# Reshaping a nanobody's grip on a transcriptional regulator

The target is a transcriptional regulator from Pseudomonadota, possibly one domain of it, and the binder is a nanobody. In both chains residues are simply counted from the first one shown, not by an antibody numbering scheme.

Target sequence: MKKTAAPADSGKPIEPILPRVGLSKWAQIAPFIPMCRESWRKLGLAGKAPQPIRMSRTHSCYSNAEVHWWLQHPLGYAMAPHEGQEAA

Starting design: QVQLVETGGGSVQAGDSLTLSCAASERTDNAIAMGWYRQVPGKEREPVAALNFILPIPNYADSVEGRFTISRDNAKNTMYLRMSSLKPEDTAVYYCAALRLSGDHPLAVYWGQGTQVTVSS

Folding the sequences together gives this model.
């Protein structure tokens, strides 16, 4: 995103919206993440981005709150203690 | 490999201003964020200011908000920390840091070697 301004609703383009609460799959967060999924996964394993919450063997989600925090403070997230590494 | 070089440190009096520069050896177009940390001997390194390149919003530690300003000159691959109303407690080694995308490697935080800022009463 270039700026935090809300887009106009004219012409019916639908921009992705990431909710501030709840869980989202990779496909829902991907428009906001400036890297491919594998890079994001590796960053999470290194404790420098939110790790997925495993919902089942084949389904993982991300905390919307954690993704929003990372988007606002990516360097601070990377430097913070890694208490968020506990899987749910 | 990106190398970060801090300049602009020195000794000043309380109330003075000082501007630190962080020059990158390569383009930082793939950086996610850059920022400044500081460390006093015997203490942990603490955040001072950061510039988020995803959401271009500066963030500041409470202790420096209103006094310090972070900015970036994309054309020169240089980030600045303008420090005003300096206090003796701002005395520390100031480090530039960057979080970058890396191809096959996990993203790393890259650090400069640091520049000393000393503020006398």
């Amino acid at each position: 995103m270039k700026k935090t301004a809300a887009p106009a609703d004219s012409g019916k383009p639908i921009e992705p919206i990431l909710p501030r609460v709840g869980l989202s799959k990779w496909a829902q967060i991907a428009p906001f993440i400036p890297m491919c999924r594998e890079s994001w996964r590796k960053l999470g394993l290194a404790g420098k981005a939110p790790q997925p919450i495993r919902m089942s063997r084949t389904h993982s989600c991300y905390s919307n709150a954690e993704v929003h925090w990372w988007l606002q403070h990516p360097l601070g997230y990377a430097m913070a203690p890694h208490e968020g590494q506990e899987a749910a | 490999q990106v190398q970060l070089v801090e300049t602009g440190g020195g000794s000043v009096q309380a109330g003075d201003s000082l501007t630190l520069s962080c020059a990158a050896s390569e383009r930082t177009d793939n950086a996610i964020a850059m920022g400044w940390y500081r460390q006093v001997p015997g203490k942990e390194r603490e955040p001072v200011a950061a510039l988020n390149f995803i959401l271009p919003i500066p963030n500041y530690a409470d202790s420096v908000e209103g006094r310090f300003t972070i900015s970036r000159d994309n054309a020169k691959n240089t980030m600045y920390l303008r420090m005003s109303s300096l206090k003796p407690e701002d005395t520390a080694v100031y480090y530039c840091a960057a979080l970058r995308l890396s191809g096959d490697h996990p993203l790393a935080v890259y650090w400069g070697q640091g520049t000393q800022v000393t503020v006398s009463s």

The starting design sits on a largely greasy patch of the target, formed by helix residues such as Leu43, Trp70, Leu71 and Met79 and by a loop running from His73 to Gly76. In the binder's CDR1, Ile32 lies against the target's Trp70 and Pro74. In CDR2, Ile54 and Leu55 cover Leu71 and its neighbours, while the side chains of Asn52 and Asn59 hydrogen-bond to the target's backbone. CDR3 adds Leu99, Leu101, Leu107 and Val109, and framework residues Tyr37 and Trp111 reach Met79.

The binding effects described here are plausible, but they are only predictions, and the structures are computed too; nothing has been measured. Each candidate changes the working design, and its replacements are kept only if it is predicted to bind better.

## Ala33Lys, Asn52Val and Ala97Leu

What happens when small Ala33 (CDR1) becomes a long, charged lysine, Asn52 (CDR2) becomes valine, and Ala97 (CDR3) becomes leucine? Ala33 rests on the target's Leu75, Ala97 grazes it, and Asn52 hydrogen-bonds to the backbone of Leu71 and Gln72 and touches Pro74.

The candidate is a poorer predicted binder, so the working design is unchanged. The model gives no trustworthy placement, so new contacts can't be read. Valine cannot make asparagine's hydrogen bonds, which may contribute, but the three effects are not separated.

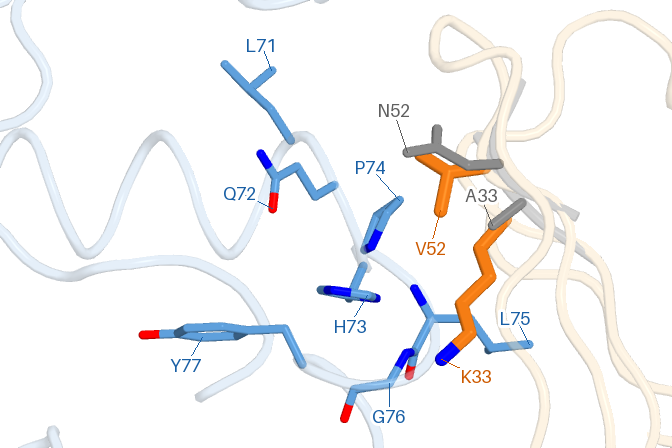
Asn52Val and Ala33Lys, laid onto the earlier design's pose, near target residues Leu71, Gln72 and Leu75; old side chains are gray, new ones orange and the target's residues blue. The close-ups each come from a single predicted structure, whose polar contacts are dashed; the discussion ignores those that don't recur across predictions.

## Asn59Ser and Leu99Ile

Can a shorter polar residue stand in for Asn59, and a branched one for Leu99? Asn59 (CDR2) hydrogen-bonds to the backbone of Gln72 and to His73, while Leu99 (CDR3) covers the target's Pro74, Leu75 and Ala78.

This pair is expected to hurt binding, and neither replacement is kept. The new pose is too uncertain to interpret. Serine's shorter reach may cost some of asparagine's contacts, though Leu99Ile could equally be responsible.

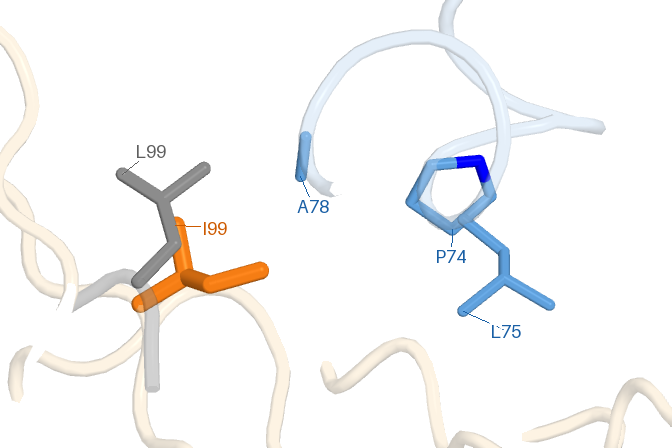
Close-up of Leu99Ile near the target's Pro74, Leu75 and Ala78.

## Pro56Glu and Leu107Pro

Does it help to give CDR2 a negative charge at position 56 and CDR3 a proline at 107? Pro56 has no steady contact with the target; Leu107 presses on the target's Leu43.

The modelled interaction gets far stronger, and both replacements enter the working design. Pro107 now meets Lys42, Leu43 and Ala46, Ile32 gains Leu43, and Leu99 gives up Leu75. Glu56 still touches nothing. The broader contact at 107 suggests that proline's compact, rigid shape suits this spot, although the two changes arrive together.

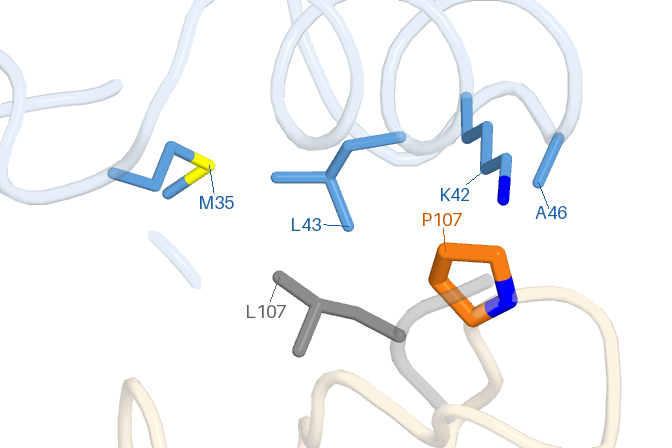
Close-up of Leu107Pro near the target's Met35, Lys42, Leu43 and Ala46.

## Leu99Met and Pro107Thr

Would a more flexible side chain at 99 and a polar one at 107 serve as well? In the working design, Leu99 lies against the target's Lys48, Pro74 and Ala78, and Pro107 against Lys42, Leu43 and Ala46.

The predicted effect is strongly negative, and the working design stands. No reliable pose emerges to show what replaces the lost contacts. Threonine is more polar and less rigid than proline, a plausible handicap beside Leu43, but methionine's share is unknown.

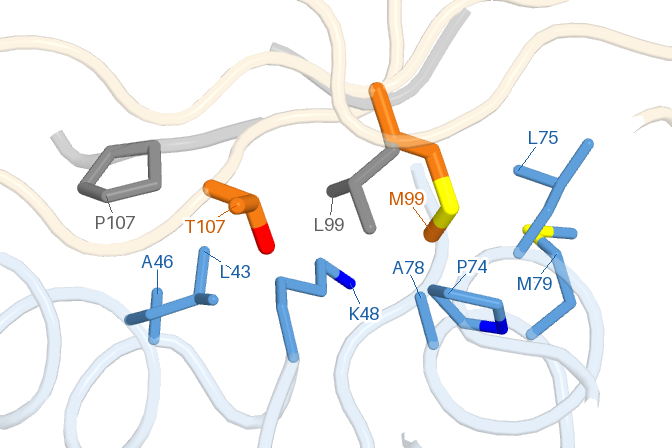
Leu99Met and Pro107Thr, laid onto the earlier design's pose, near the target's Leu43, Lys48, Pro74 and Ala78.

## Ile32Leu and Glu56Arg

What if Ile32 in CDR1 becomes its isomer leucine, and Glu56 in CDR2 swaps its negative charge for a positive one? Ile32 touches the target's Met35, Leu43, Trp70 and Pro74; Glu56 touches nothing steadily.

This candidate is a better predicted binder, so Leu32 and Arg56 are carried forward. Leu32 keeps Met35 and Leu43 but loses Trp70 and Pro74, and Arg56 remains free of steady contact. The contacts do not explain the gain.

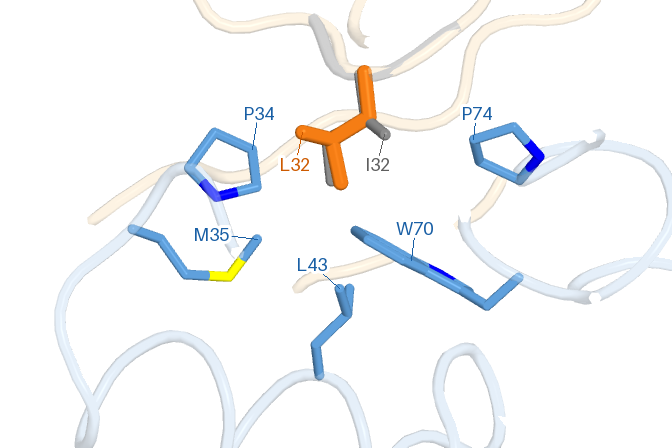
Close-up of Ile32Leu near the target's Pro34, Met35, Leu43, Trp70 and Pro74.

## Gly35Leu, Leu55Val and Ala108Leu

Is there room for leucine at Gly35 (CDR1) and Ala108 (CDR3), while Leu55 (CDR2) shrinks to valine? Gly35 only grazes the target's Leu75 and Ala108 only grazes Lys48, whereas Leu55 covers Leu71 and Gln72.

Binding is predicted to diminish greatly, and all three replacements are dropped. The model offers no dependable pose. Added bulk at two tight positions may disturb the fit, but the smaller residue at 55 could matter as well.

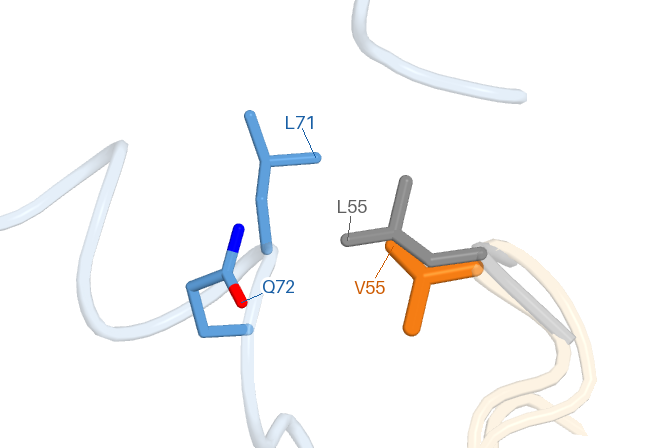
Leu55Val, laid onto the earlier design's pose, near the target's Leu71 and Gln72.

## Asn59Phe, Leu99Asn and Pro107Leu

Can an aromatic ring at 59, an amide at 99 and a return to leucine at 107 improve matters? Asn59 rests on the target's His73, Leu99 on Lys48, Pro74 and Ala78, and Pro107 on Lys42 and Leu43.

The candidate is expected to hurt binding badly, and the working design stays put. Its placement is too unsure for contacts to be listed. Polar asparagine is a poor match for the greasy surface that Leu99 covers, which may be one cause among three.

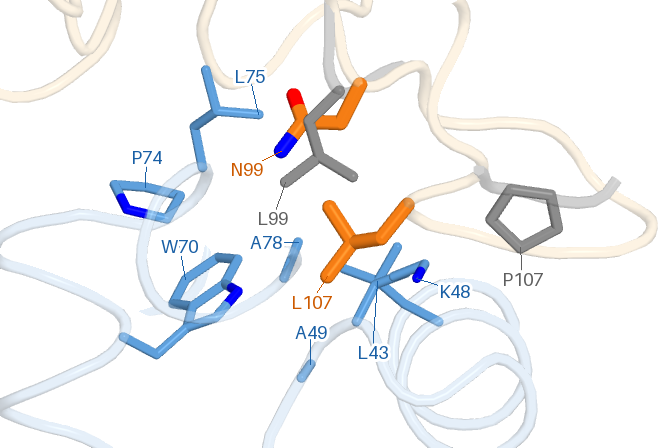
Leu99Asn and Pro107Leu, laid onto the earlier design's pose, near the target's Leu43, Lys48, Pro74 and Ala78.

## Asn52Thr and Asn59Asp

Do two CDR2 asparagines tolerate close polar relatives? Asn52 hydrogen-bonds to the backbone of the target's Leu71 and Gln72 and touches Pro74; Asn59 leans on His73.

Apparently not: the modelled interaction gets much weaker, and both asparagines remain. No confident arrangement is available for the new side chains. Threonine lacks asparagine's amide, so it may not replace both hydrogen bonds, but the new charge at 59 is an equally open explanation.

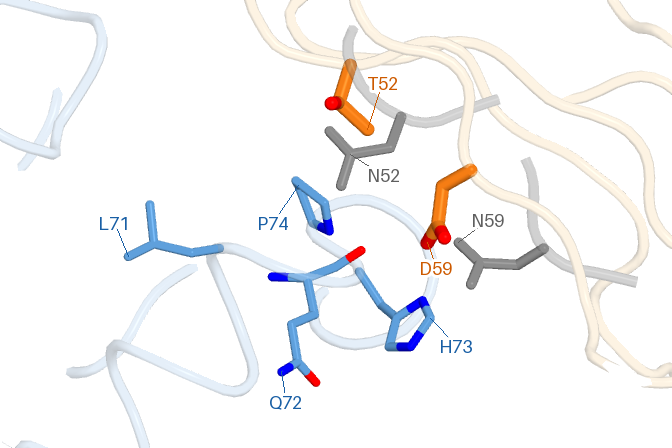
Close-up of Asn52Thr and Asn59Asp near the target's Leu71, Gln72, His73 and Pro74.

## Ile54Val and Pro107Leu

What does trimming one carbon from Ile54 (CDR2) do, alongside leucine at 107 (CDR3)? Ile54 fits against the target's Pro34 and Trp70, and Pro107 against Lys42 and Leu43.

The pair is a far poorer predicted binder, and neither change is adopted. Val54 still reaches Pro34 and Trp70, Leu107 keeps only Leu43, and Asn59 gains a hydrogen bond to the backbone of Gln72. The lost Lys42 contact may matter, yet so modest a change hardly accounts for so large a drop.

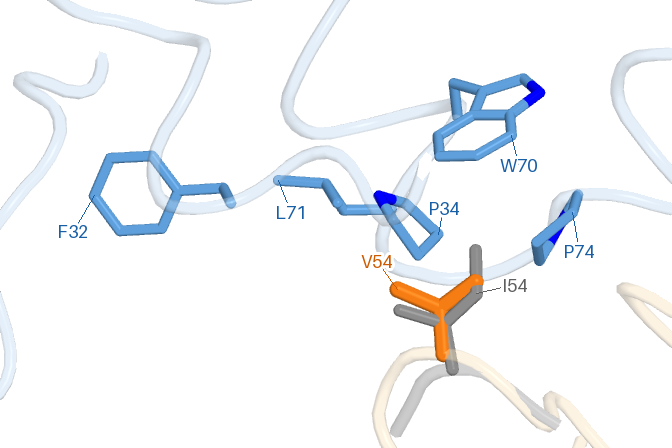
Close-up of Ile54Val near the target's Phe32, Pro34, Trp70, Leu71 and Pro74.

## Leu32Met and Val109Asp

Could methionine replace Leu32 in CDR1 while an acid replaces Val109 in CDR3? Leu32 covers the target's Met35 and Leu43, and Val109 covers Leu75 and Met79.

Together they are predicted to diminish binding sharply, so Leu32 and Val109 stay. The pose is not reliable enough to trace. A short, charged aspartate in place of valine probably sits badly against Leu75 and Met79, though the methionine is not cleared.

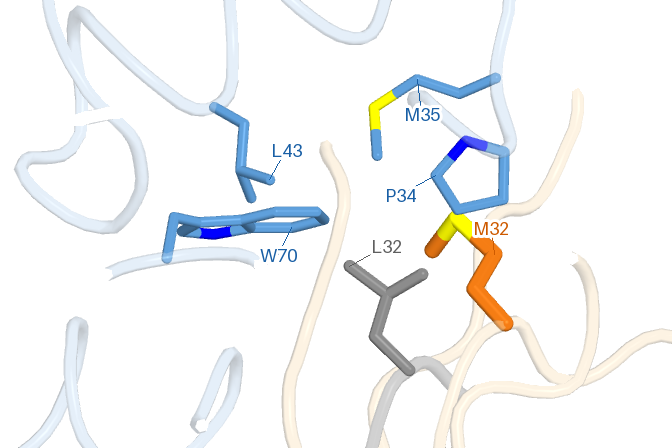
Close-up of Leu32Met near the target's Pro34, Met35, Leu43 and Trp70.

## Ile54His and Ile57Pro

What if CDR2 trades Ile54 for a polar aromatic residue and Ile57 for proline? Ile54 presses on the target's Pro34 and Trp70, while Ile57 just brushes Gln72.

The predicted effect is heavily negative, and the isoleucines are retained. His54 touches Pro34, Leu71 and Pro74 and hydrogen-bonds to the backbone of Leu71, while Arg56 gains Leu71. However, Trp70 is lost from position 54, Asn52 loses its hydrogen bond to Leu71, and Leu55 loses both its contacts. The newcomer's gains seem to come at its neighbours' expense.

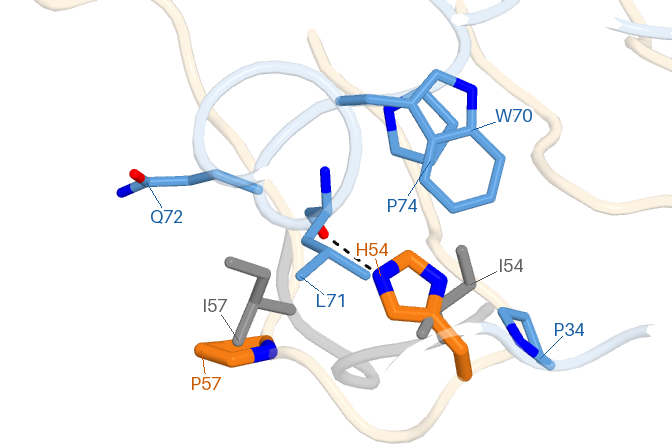
Close-up of Ile54His and Ile57Pro near the target's Pro34, Trp70, Leu71, Gln72 and Pro74.

## Ile57Thr, Asn59Leu and Ala97Trp

Is a more polar 57, a greasy 59 and a very large 97 any better? Ile57 brushes the target's Gln72, Asn59 rests on His73, and Ala97 (CDR3) lightly meets Leu75.

This candidate is expected to hurt binding severely, and nothing is carried over. No settled pose supports a contact-by-contact account. Tryptophan is far larger than alanine and may crowd the surface near Leu75, but the other two changes may contribute.

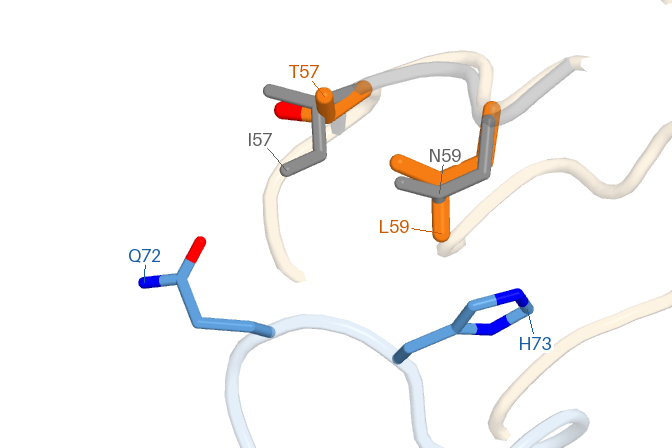
Asn59Leu and Ile57Thr, laid onto the earlier design's pose, near the target's Gln72 and His73.

## Pro58Ile, Arg100Ile and Val109Glu

Can isoleucine replace Pro58 (CDR2) and Arg100 (CDR3), with glutamate at 109? The first two have no steady target contact; Val109 covers the target's Leu75 and Met79.

Binding is predicted to improve, and all three replacements join the working design. The pose shifts. Glu109 keeps Leu75 and hydrogen-bonds to the backbone of Gly76, Tyr37 hydrogen-bonds to the backbone of Leu75, and Arg45 covers Met79. Leu32 moves from Met35 to Pro34, Ala33 leaves Leu75, and Asn52 leaves Pro74. The added polar contacts may help, but no single replacement can claim the gain.

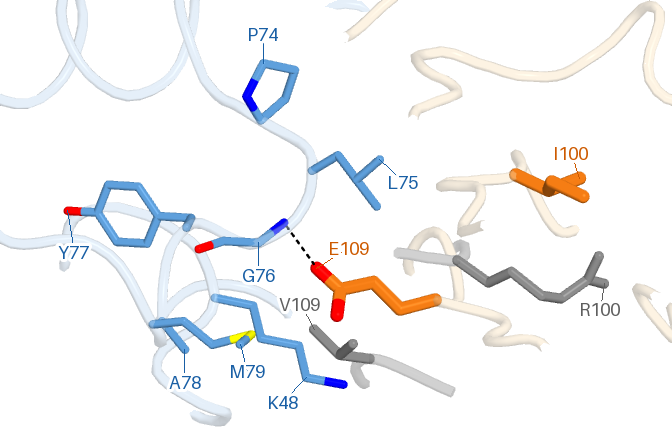
Close-up of Val109Glu and Arg100Ile near the target's Lys48, Leu75, Gly76 and Met79.

## Leu32Phe and Glu109Lys

Would a ring at 32 and a reversed charge at 109 work in the shifted pose? Leu32 touches the target's Pro34; Glu109 touches Leu75 and hydrogen-bonds to the backbone of Gly76.

The modelled interaction gets far weaker, leaving Leu32 and Glu109 in place. The new side chains have no confidently modelled position. Lysine carries the opposite charge to glutamate and may not recreate its contacts, while phenylalanine's bulk is a second possible cause.

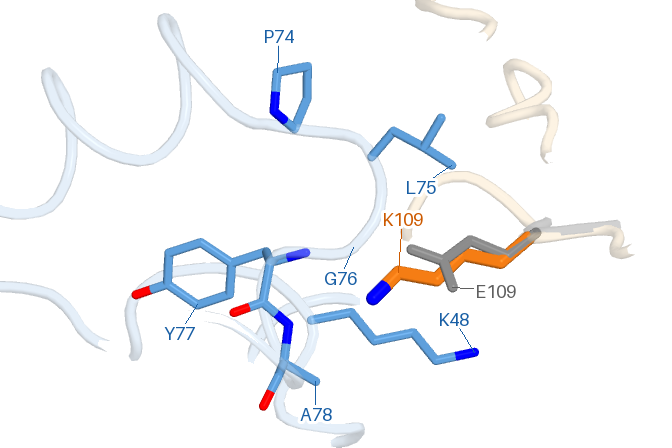
Glu109Lys, laid onto the earlier design's pose, near the target's Lys48, Leu75 and Gly76.

## Ile57Ala and Leu99Tyr

Does a smaller 57 combine well with a large aromatic 99? Ile57 grazes the target's Gln72, and Leu99 covers Pro74.

It is a poorer predicted binder, and the working design keeps both old residues. Tyr99 touches Pro74 and Leu75, Ala57 grazes Lys3, and Pro106 gains Ser39, but Glu109 loses its hydrogen bond to Gly76. Tyrosine's extra size may disturb that neighbouring contact.

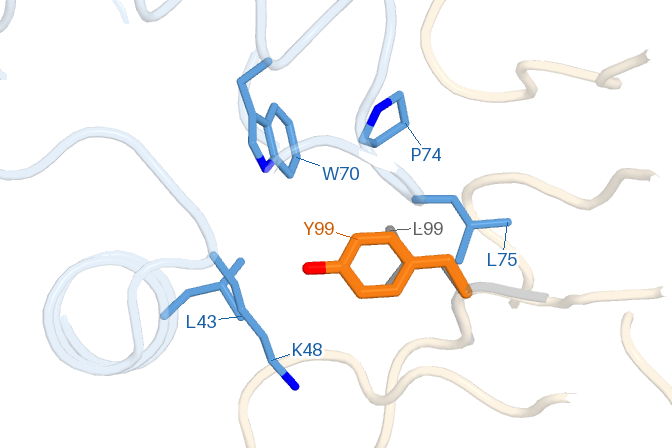
Close-up of Leu99Tyr, with the old binder laid onto the new pose, near the target's Leu43, Lys48, Trp70, Pro74 and Leu75.

## Ala97Gly and Leu99Val

Can CDR3 lose bulk at two places at once? Ala97 rests on the target's Leu75 and Leu99 on Pro74.

The predicted effect is close to neutral, so neither replacement is adopted. Gly97 only grazes Leu75, but Val99 now covers it. Ala33 gains Pro74, and Arg56 reaches Gly11 and Lys12. These new contacts may offset what the smaller side chains give up.

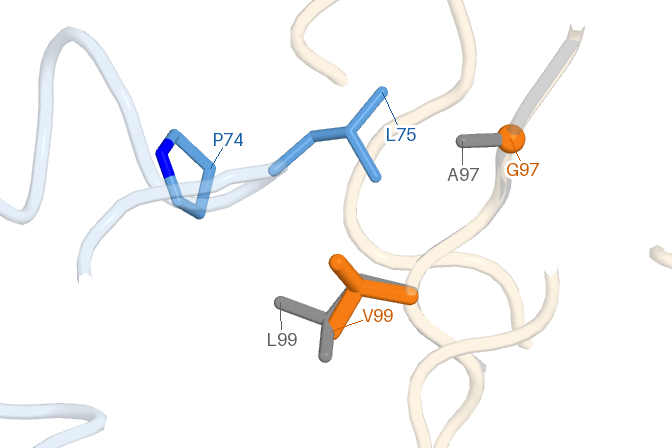
Close-up of Leu99Val and Ala97Gly, with the old binder laid onto the new pose, near the target's Pro74 and Leu75.

## Ile57Glu and Leu101Gln

What do two polar replacements do at the edges of CDR2 and CDR3? Ile57 grazes the target's Gln72, and Leu101 grazes Pro34.

Predicted binding barely moves, and the working design remains as it is. Gln101 hydrogen-bonds to the backbone of Pro34, Glu57 has no steady contact, and Asn52 loses its hydrogen bond to Gln72. One polar contact gained and another lost may roughly cancel.

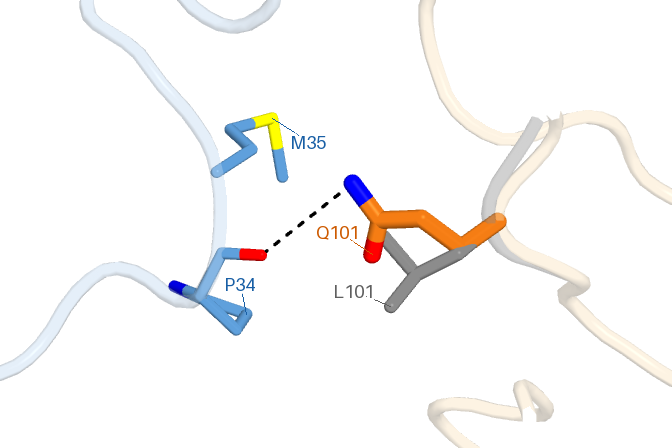
Close-up of Leu101Gln near the target's Pro34 and Met35.

## The best design and what the target wants

The best design carries Ile32Leu, Pro56Arg, Pro58Ile, Arg100Ile, Leu107Pro and Val109Glu, and is predicted to bind far better than the starting design.

Final design: QVQLVETGGGSVQAGDSLTLSCAASERTDNALAMGWYRQVPGKEREPVAALNFILRIINYADSVEGRFTISRDNAKNTMYLRMSSLKPEDTAVYYCAALILSGDHPPAEYWGQGTQVTVSS

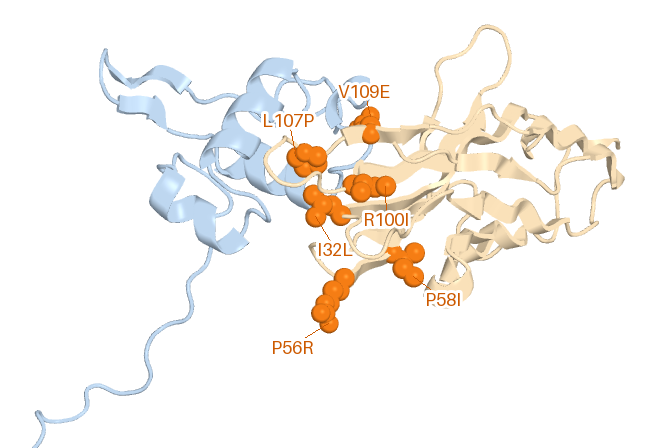
The whole final complex, with the target pale blue, the binder pale orange, and the side chains that differ from the start as orange spheres.

The predictions favor a greasy CDR2 flanked by a precise polar contact. Ile54 and Leu55 cover Pro34, Trp70, Leu71 and Gln72 on the target, and every candidate altering either one does worse. Beside them, Asn52 hydrogen-bonds to the backbone of Leu71 and Gln72; valine and threonine there both appear in losing candidates. Asn59 is also best left alone, since serine, phenylalanine, aspartate and leucine all arrive in losing company, though none is tested by itself.

In CDR3, proline at 107 has the steadiest support: it arrives with a large predicted gain, and candidates replacing it with threonine or leucine fall far behind. Glutamate at 109 suits the spot between Leu75 and the backbone of Gly76, while aspartate, tried in the earlier pose, and lysine both accompany large losses. A medium-sized greasy residue seems best at 99, where leucine holds its place and valine, paired with Ala97Gly, comes out about even. At 97, small is safer: glycine is tolerated in that pair, but leucine and tryptophan appear only in losing candidates.

Leucine is the favored residue at 32, with methionine and phenylalanine both in much poorer company. Positions 56, 58 and 100 touch the target little or not at all, so their part in the gains remains unclear. Because nearly every candidate mixes several replacements, these are leanings for the next design, best checked one residue at a time.